A glutamate set among greasy side chains, on the face of a beta sheet, marks the site considered here. The target is the surface-adhesin protein E-like domain-containing protein of a Betaproteobacteria bacterium, and the binder is a nanobody. All structures and binding outcomes are computed, and nothing has been measured.

Target sequence: MRKLILLGLFAAMPVWADWSFIAKTEAFNLYGEANTKRKTGNTVRLWSMADYNAVQSIRLPPPLLWTNYQSMRELKEFDCATRQHRSVKTLLFAGRLAKGEPLYGFESAGAFAPVAAAPLDEAQFQYACK

Starting nanobody: QVQLQESGGGLVQAGGSLRLSCAASGGTLSNSTMGWFRQAPGKEREFVAASNPPIGSTYYADSVRGRFTISRDNAKNTVYLEMNSLKPEDTAVYYCAAAWPSLSGGTTPGEYQFWGQGTQVTVSS

A model of the two together, with the target as the first chain:
Amino acid sequence: MRKLILLGLFAAMPVWADWSFIAKTEAFNLYGEANTKRKTGNTVRLWSMADYNAVQSIRLPPPLLWTNYQSMRELKEFDCATRQHRSVKTLLFAGRLAKGEPLYGFESAGAFAPVAAAPLDEAQFQYACK
Amino acid sequence: QVQLQESGGGLVQAGGSLRLSCAASGGTLSNSTMGWFRQAPGKEREFVAASNPPIGSTYYADSVRGRFTISRDNAKNTVYLEMNSLKPEDTAVYYCAAAWPSLSGGTTPGEYQFWGQGTQVTVSS
């Protein structure tokens, strides 16, 4: 039983190792999870992971309150025909590289909005839609 | 339930300054994107400024760049808009908005889930 669980965990690691670099900021490196990319018509759904250089702090709802995290995964939808996007889900992780169980998750399926002309927004759109 | 309350609006002469505050309560958005929007009578709500801690960036509308500064005090769960060199065209109701953490810039109203009631800023010539 423990061997099968460990083998299952190791077999799953190559899937997450299929990360593609999207961009670097002063705060983090951003990767797309290529195997999660799903296209339906003009809409692309994609998980990305931000791996922070330093610990980040956020005040979460009770009982968590002030909580430290160092990586984040986000599920976004992109409308490639209209150049729009939205955040669907965000997960926060204590350590780097989104390892382990998430500390907290937000569901935020808001309306589609135009992709900003800022470098990070553009890089994400080009990765998702090209 | 997160609630946002703006304050600091008022009447000011052209060239003057105001500082708007937006206090959040009923939840925590200290590292969430916070933004300022404004709406003049008969116009659509337009983007003014945003602070996006997940990205580590701030954004400004071209019409206010160099004159307005967004800042935040996470300990007080508060965001500010410092407005300098005010013009009559800046007259509007100013709204504070907040979104869950995201890797988006936050320059459009549809990206925000929580909104304040607004504070009036009037700039006389």

Numbering runs sequentially along each chain and follows no antibody scheme. The glutamate is target E74, and binder L103, in CDR3, lies against it and target F28, A50 and M72. CDR1 meets the target around R59, while CDR2 reaches Y52 and L120. Each trial starts from the best design so far, called the parent.

Trial 1 changes the binder's N to R at position 31 and S to T at 102. N31 hydrogen-bonds to target S57's backbone and touches I58; S102 bonds to target E74. Predicted affinity is similar, so the parent stays. R31 bonds to target Q56 and rests against S57 and I58, while threonine's hydroxyl keeps the E74 bond, apparently an even exchange.

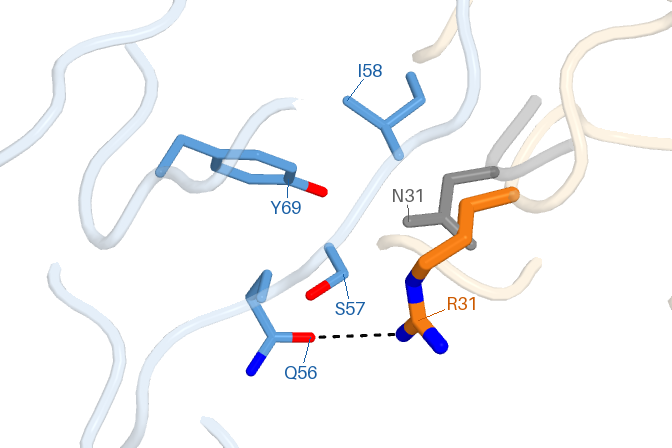
N to R at 31 near target Q56, S57 and I58, with the old side chain gray, the new orange and the target blue. In every panel, a dashed line is a polar contact in that particular model; the text goes by what most predictions agree on, which may be fewer bonds.

Trial 2 changes P to L at position 54 and G to A at 110. P54's backbone bonds to target Y52, and binder G110 grazes target A111. The modelled grip is no tighter or looser, and neither change is kept. L54 reaches target M72, a gain perhaps offset by losing the Y52 bond and binder Y59's contact with target A118.

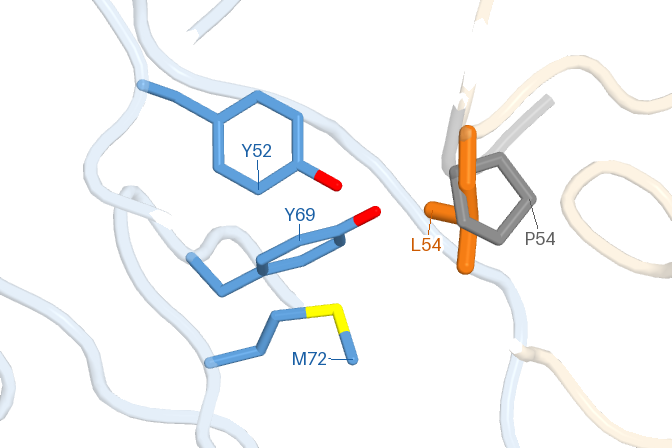
P to L at 54 near target Y52, Y69 and M72.

Trial 3 changes S to G at position 30 and G to I at 105. S30 bonds to target R59's backbone and touches W66; G105's backbone bonds to target D121. This variant is predicted to bind better and becomes the parent. G30 only skims the target, but I105 lies against target A116, A118 and D121. Binder N31 switches its bond from target S57 to Y69, and binder Y59 leaves A118. Covering surface that glycine cannot is a plausible reason, though neither change is tested alone.

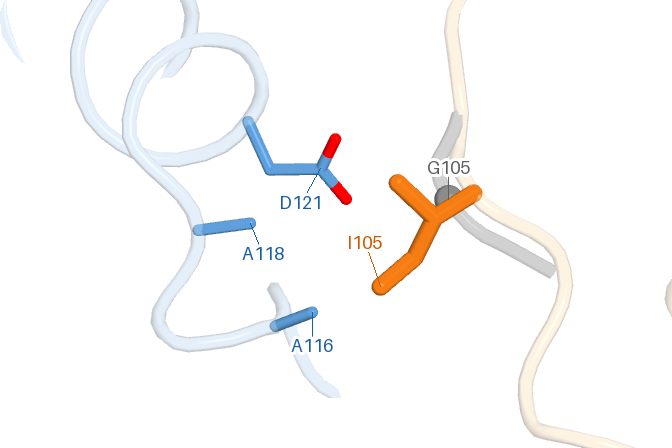
G to I at 105 near target A116, A118 and D121.

Trial 4 changes T to S at position 108 and E to Q at 111. Both old residues lean on target A113. Computed affinity comes out ahead, and both changes carry forward. Q111 keeps that contact, the serine only brushes target A113 and P114, and binder N31 regains its bond to target S57. Removing a negative charge may help, but the local contacts offer no clear explanation.

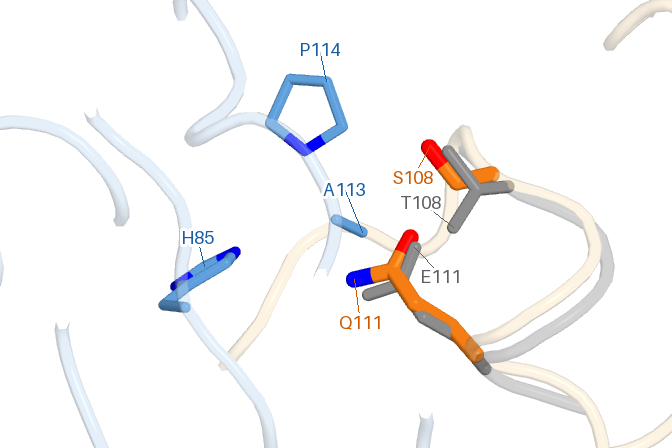
T to S at 108 and E to Q at 111 near target H85, A113 and P114.

Trial 5 changes I to H at position 105 and G to A at 110. In this parent, I105 touches target A116 and D121, with a backbone bond to the latter, and the glycine shares a backbone bond with target A111. Predicted binding is superior, making this the new parent. A110 gives up its bond, but H105 fits against target A118, L120 and D121, and bonds to D121 through both ring and backbone. Histidine probably suits this patch because it can cover nonpolar surface while donating a hydrogen bond to an acid.

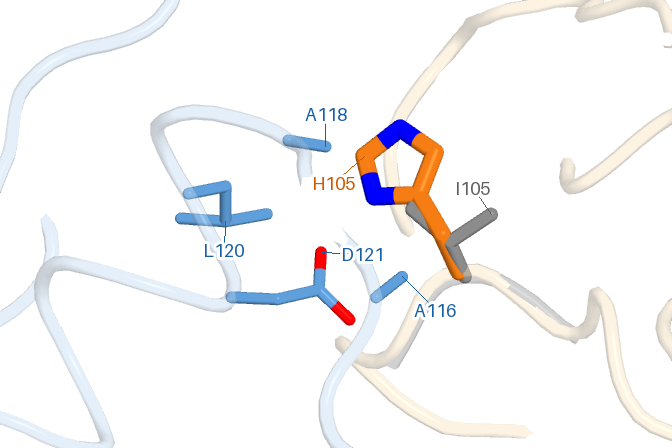
I to H at 105 near target A118, L120 and D121.

Trial 6 changes S to K at position 102 and S to M at 108. The first serine bonds to target E74; the second skims A113 and P114. Predicted affinity is lower, and the parent stands. M108 settles against target A113, while K102 meets target S87 and loses the E74 bond despite its opposite charge. Binder H105 also leaves target L120. Lysine may be too long to replace a well-placed hydroxyl.

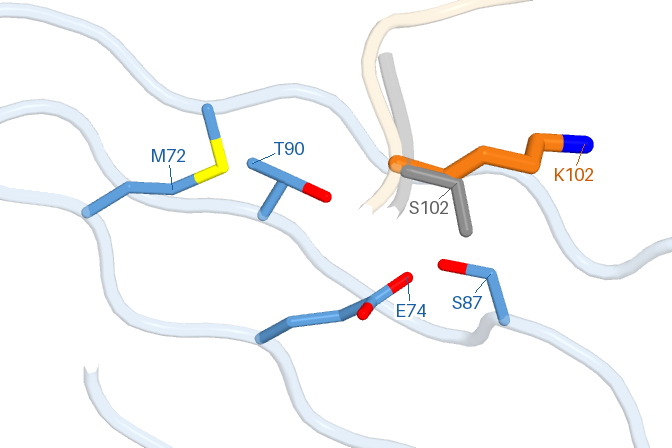
S to K at 102 near target E74 and S87.

Trial 7 changes G to D at position 30 and I to T at 55. G30 now shares a backbone bond with target R59, and I55 touches target L120. The modelled grip is far looser, so both changes are dropped. D30 forms a salt bridge with R59 and touches W66, but loses the backbone bond. T55 still meets L120, though a smaller, polar side chain probably suits leucine less well. Either change could be responsible.

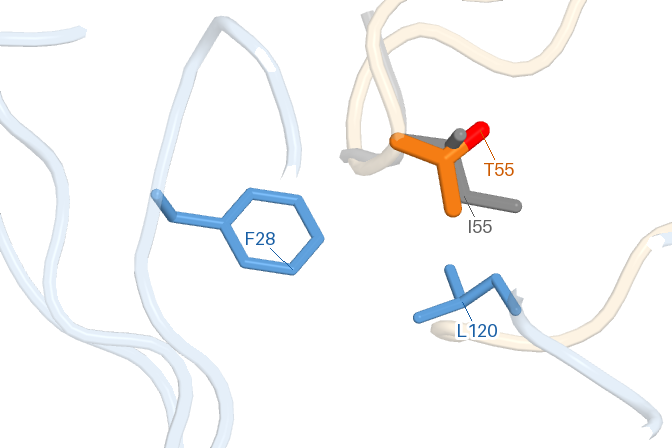
I to T at 55 near target F28 and L120.

Trial 8 changes P to L at position 101 and H to R at 105. P101 touches target F106 and bonds through its backbone to T90; H105 engages target A118, L120 and D121. This variant is predicted to bind worse and is set aside. L101 adds contacts with target I58 and L92. R105 gains target A116 but loses L120 and the side-chain bond to D121, suggesting that geometry matters more here than positive charge.

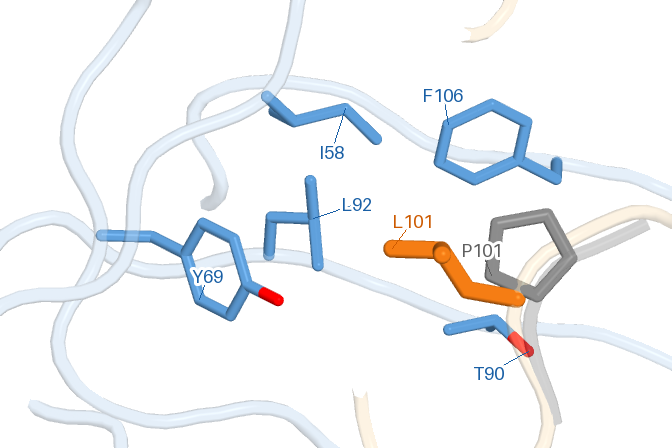
P to L at 101 near target I58, T90, L92 and F106.

Trial 9 changes I to L at position 55 and H to G at 105. Both old residues touch target L120, and the histidine also holds A118 and D121. Computed affinity comes out far behind, and the parent remains. L55 keeps its contact, but G105 retains only the backbone bond. The pose shifts, bringing binder Y59 onto target A116 and D121 and taking binder N31 off target I58. Losing the histidine ring is the likelier cause.

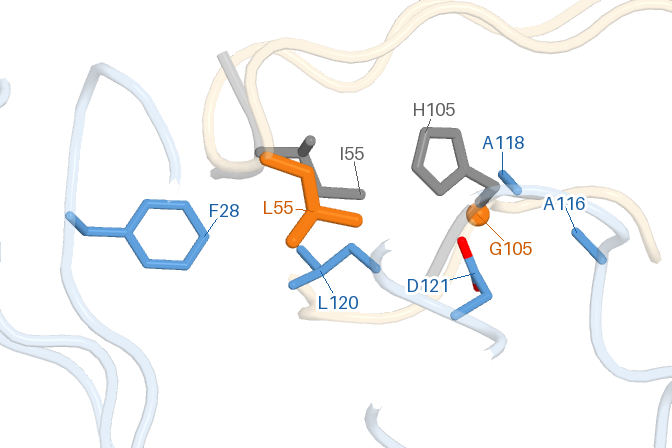
I to L at 55 and H to G at 105 near target A118, L120 and D121.

Trial 10 changes I to F at position 55 and P to E at 101. I55 rests against target L120, while P101 engages target T90 and F106. Predicted binding is far inferior, and neither change survives. The variant cannot be placed reliably on the target, so contacts cannot explain the result. Extra bulk at 55 or a charge beside the F106 ring might be to blame.

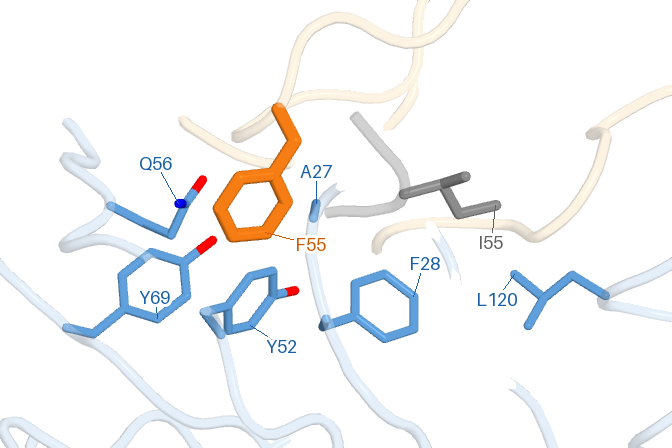
I to F at 55, laid onto the parent's pose, near target F28, Y52 and L120.

Trial 11 changes L to K at position 103 and S to G at 104. L103 sits among target F28, A50 and M72, with backbone bonds to E74 and Q124; S104 bonds to target K76. Predicted affinity is far lower, leaving the parent in place. No dependable structure emerges, so the reason is conjecture: lysine would bring charge into a greasy pocket, and glycine has no hydroxyl to offer K76.

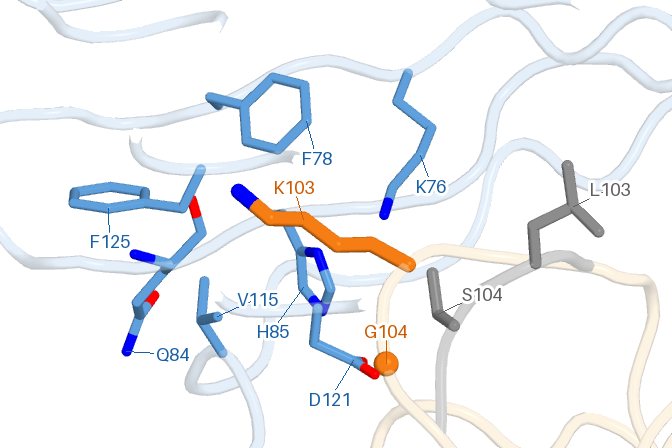
L to K at 103 and S to G at 104, laid onto the parent's pose, near target K76, F78 and D121.

Trial 12 changes A to F at position 110 and Q to T at 113. The alanine brushes target A111, F112 and A113, and the glutamine grazes target G110. The modelled grip is about as tight as before, so the parent stays. F110 makes the same faint contacts and T113 makes none that last, suggesting that both lie at the interface's rim.

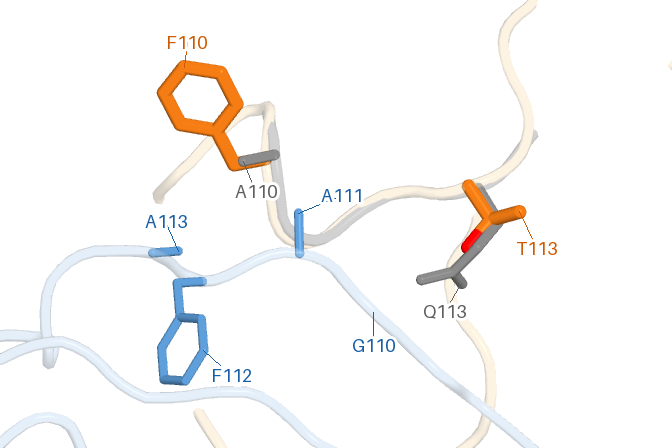
A to F at 110 and Q to T at 113 near target G110 through A113.

Trial 13 changes G to S at position 30 and P to Y at 54. The old residues bond through their backbones to target R59 and Y52, respectively. This variant is predicted to bind about the same and is not adopted. Both positions keep their partners, and Y54 adds target I58, Y69 and M72. Binder P101 loses its bond to target T90, which may cancel the gain.

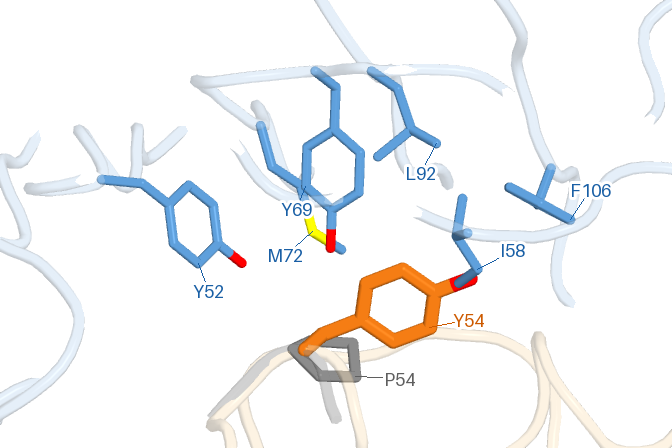
P to Y at 54 near target Y52, I58, Y69 and M72.

Trial 14 changes P to L at position 54 and H to I at 105. P54 bonds to target Y52, and H105 engages target A118, L120 and D121. Computed affinity comes out behind, and the parent holds. L54 keeps the Y52 bond, but I105 lacks the L120 contact and the side-chain bond to D121. Binder W100 and L103 also lose target F106 and A50, respectively. Since leucine at 54 appears tolerated in trial 2, suspicion falls on 105.

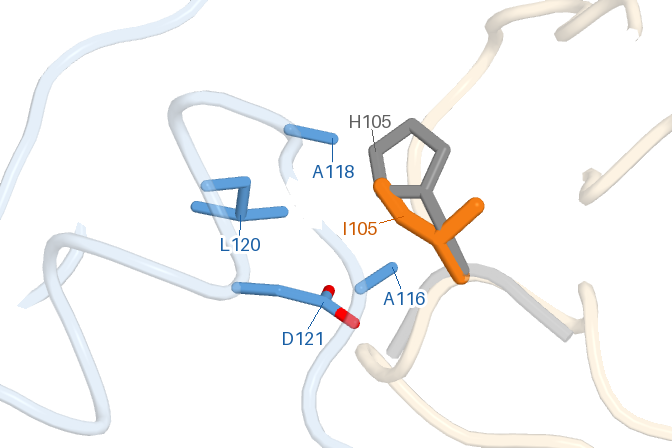
H to I at 105 near target A118, L120 and D121.

Trial 15 changes G to I at position 30 and W to K at 100. G30 bonds to target R59's backbone, and W100 lies across target F106 and S108. Predicted binding is indistinguishable, so nothing carries forward. I30 trades the bond for contact with R59 and W66. K100 still touches F106 and bonds to target E107's backbone, so its long chain and polar tip may substitute for the ring.

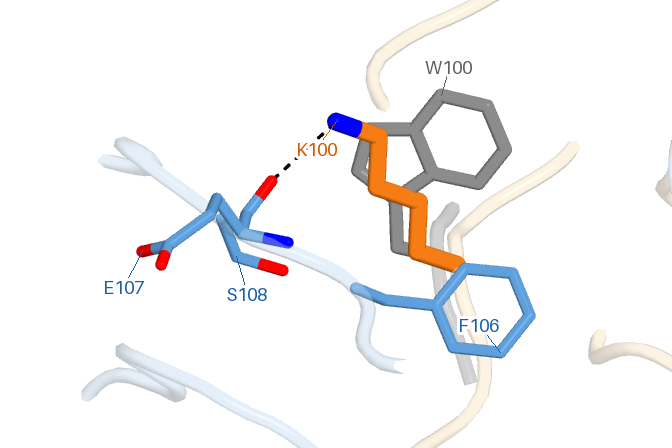
W to K at 100 near target F106, E107 and S108.

Trial 16 changes L to F at position 103 and H to G at 105. L103 touches target F28, A50 and M72, while H105 covers target A118, L120 and D121. Predicted affinity is far lower, and the changes are discarded. F103 stays in the pocket, losing F28 but gaining target L30, S48 and E74 as close neighbours. G105 keeps only its backbone bond. The same glycine accompanies the large drop in trial 9, so phenylalanine's own effect is uncertain.

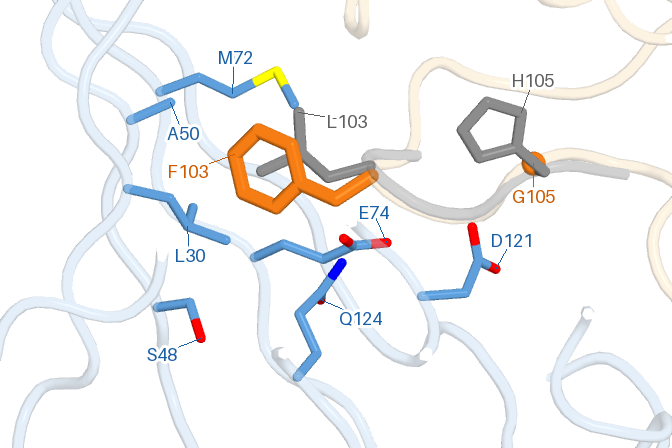
L to F at 103 and H to G at 105 near target L30, A50, M72 and D121.

Trial 17 changes P to I at position 54 and P to F at 101. The prolines' backbones bond to target Y52 and T90, respectively, and P101 touches target F106. The modelled grip is far looser, and the parent is retained. I54 keeps its bond. F101 meets target I58, L60 and T90 but loses F106 and the T90 bond, while binder H105 leaves target L120. The bulky ring may disturb how CDR3 sits.

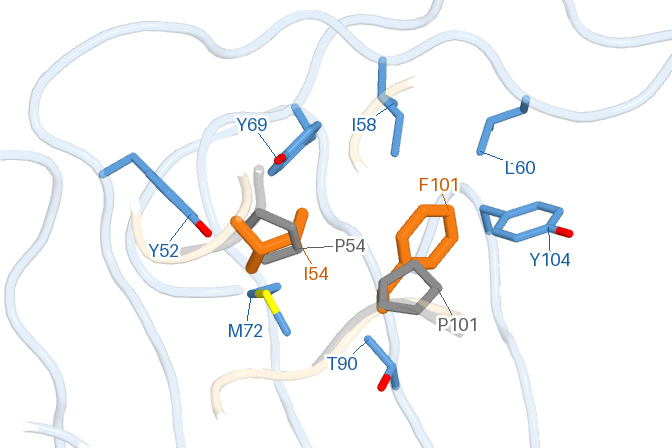
P to I at 54 and P to F at 101 near target Y52, I58, L60 and T90.

The best design overall comes from trial 5. It is predicted to bind far better than the start, with a confidently modelled interface, and carries G30, H105, S108, A110 and Q111.

Final nanobody: QVQLQESGGGLVQAGGSLRLSCAASGGTLGNSTMGWFRQAPGKEREFVAASNPPIGSTYYADSVRGRFTISRDNAKNTVYLEMNSLKPEDTAVYYCAAAWPSLSHGTSPAQYQFWGQGTQVTVSS

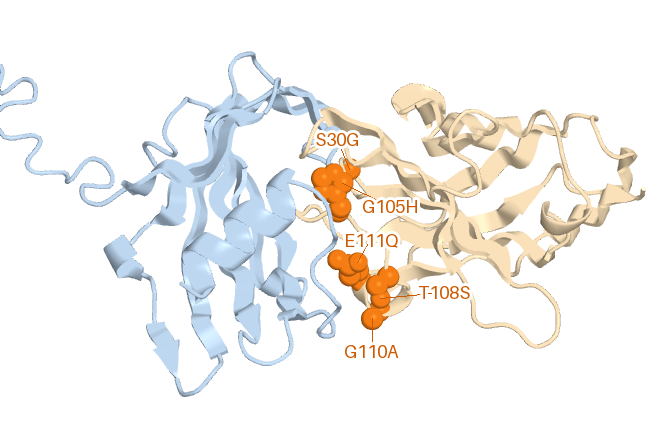
The final complex, with the target pale blue, the binder pale orange and side chains that differ from the start as orange spheres.

For this target, the predictions favor an interface carried by binder positions 101 to 105, although paired changes make each assignment an inference. They favor proline at 101 against target F106, small hydroxyl side chains at 102 and 104 for target E74 and K76, and leucine at 103 in the greasy pocket. At 105 they favor histidine, which bonds to target D121 and joins binder I55 in covering target L120. Binder positions 54, 100, 110 and 113 appear more forgiving, as does 30 with uncharged side chains. The changes to avoid are returning 105 to glycine, enlarging 101, replacing isoleucine at 55, and adding charge at 30 or 101 through 103, even where an opposite charge lies nearby.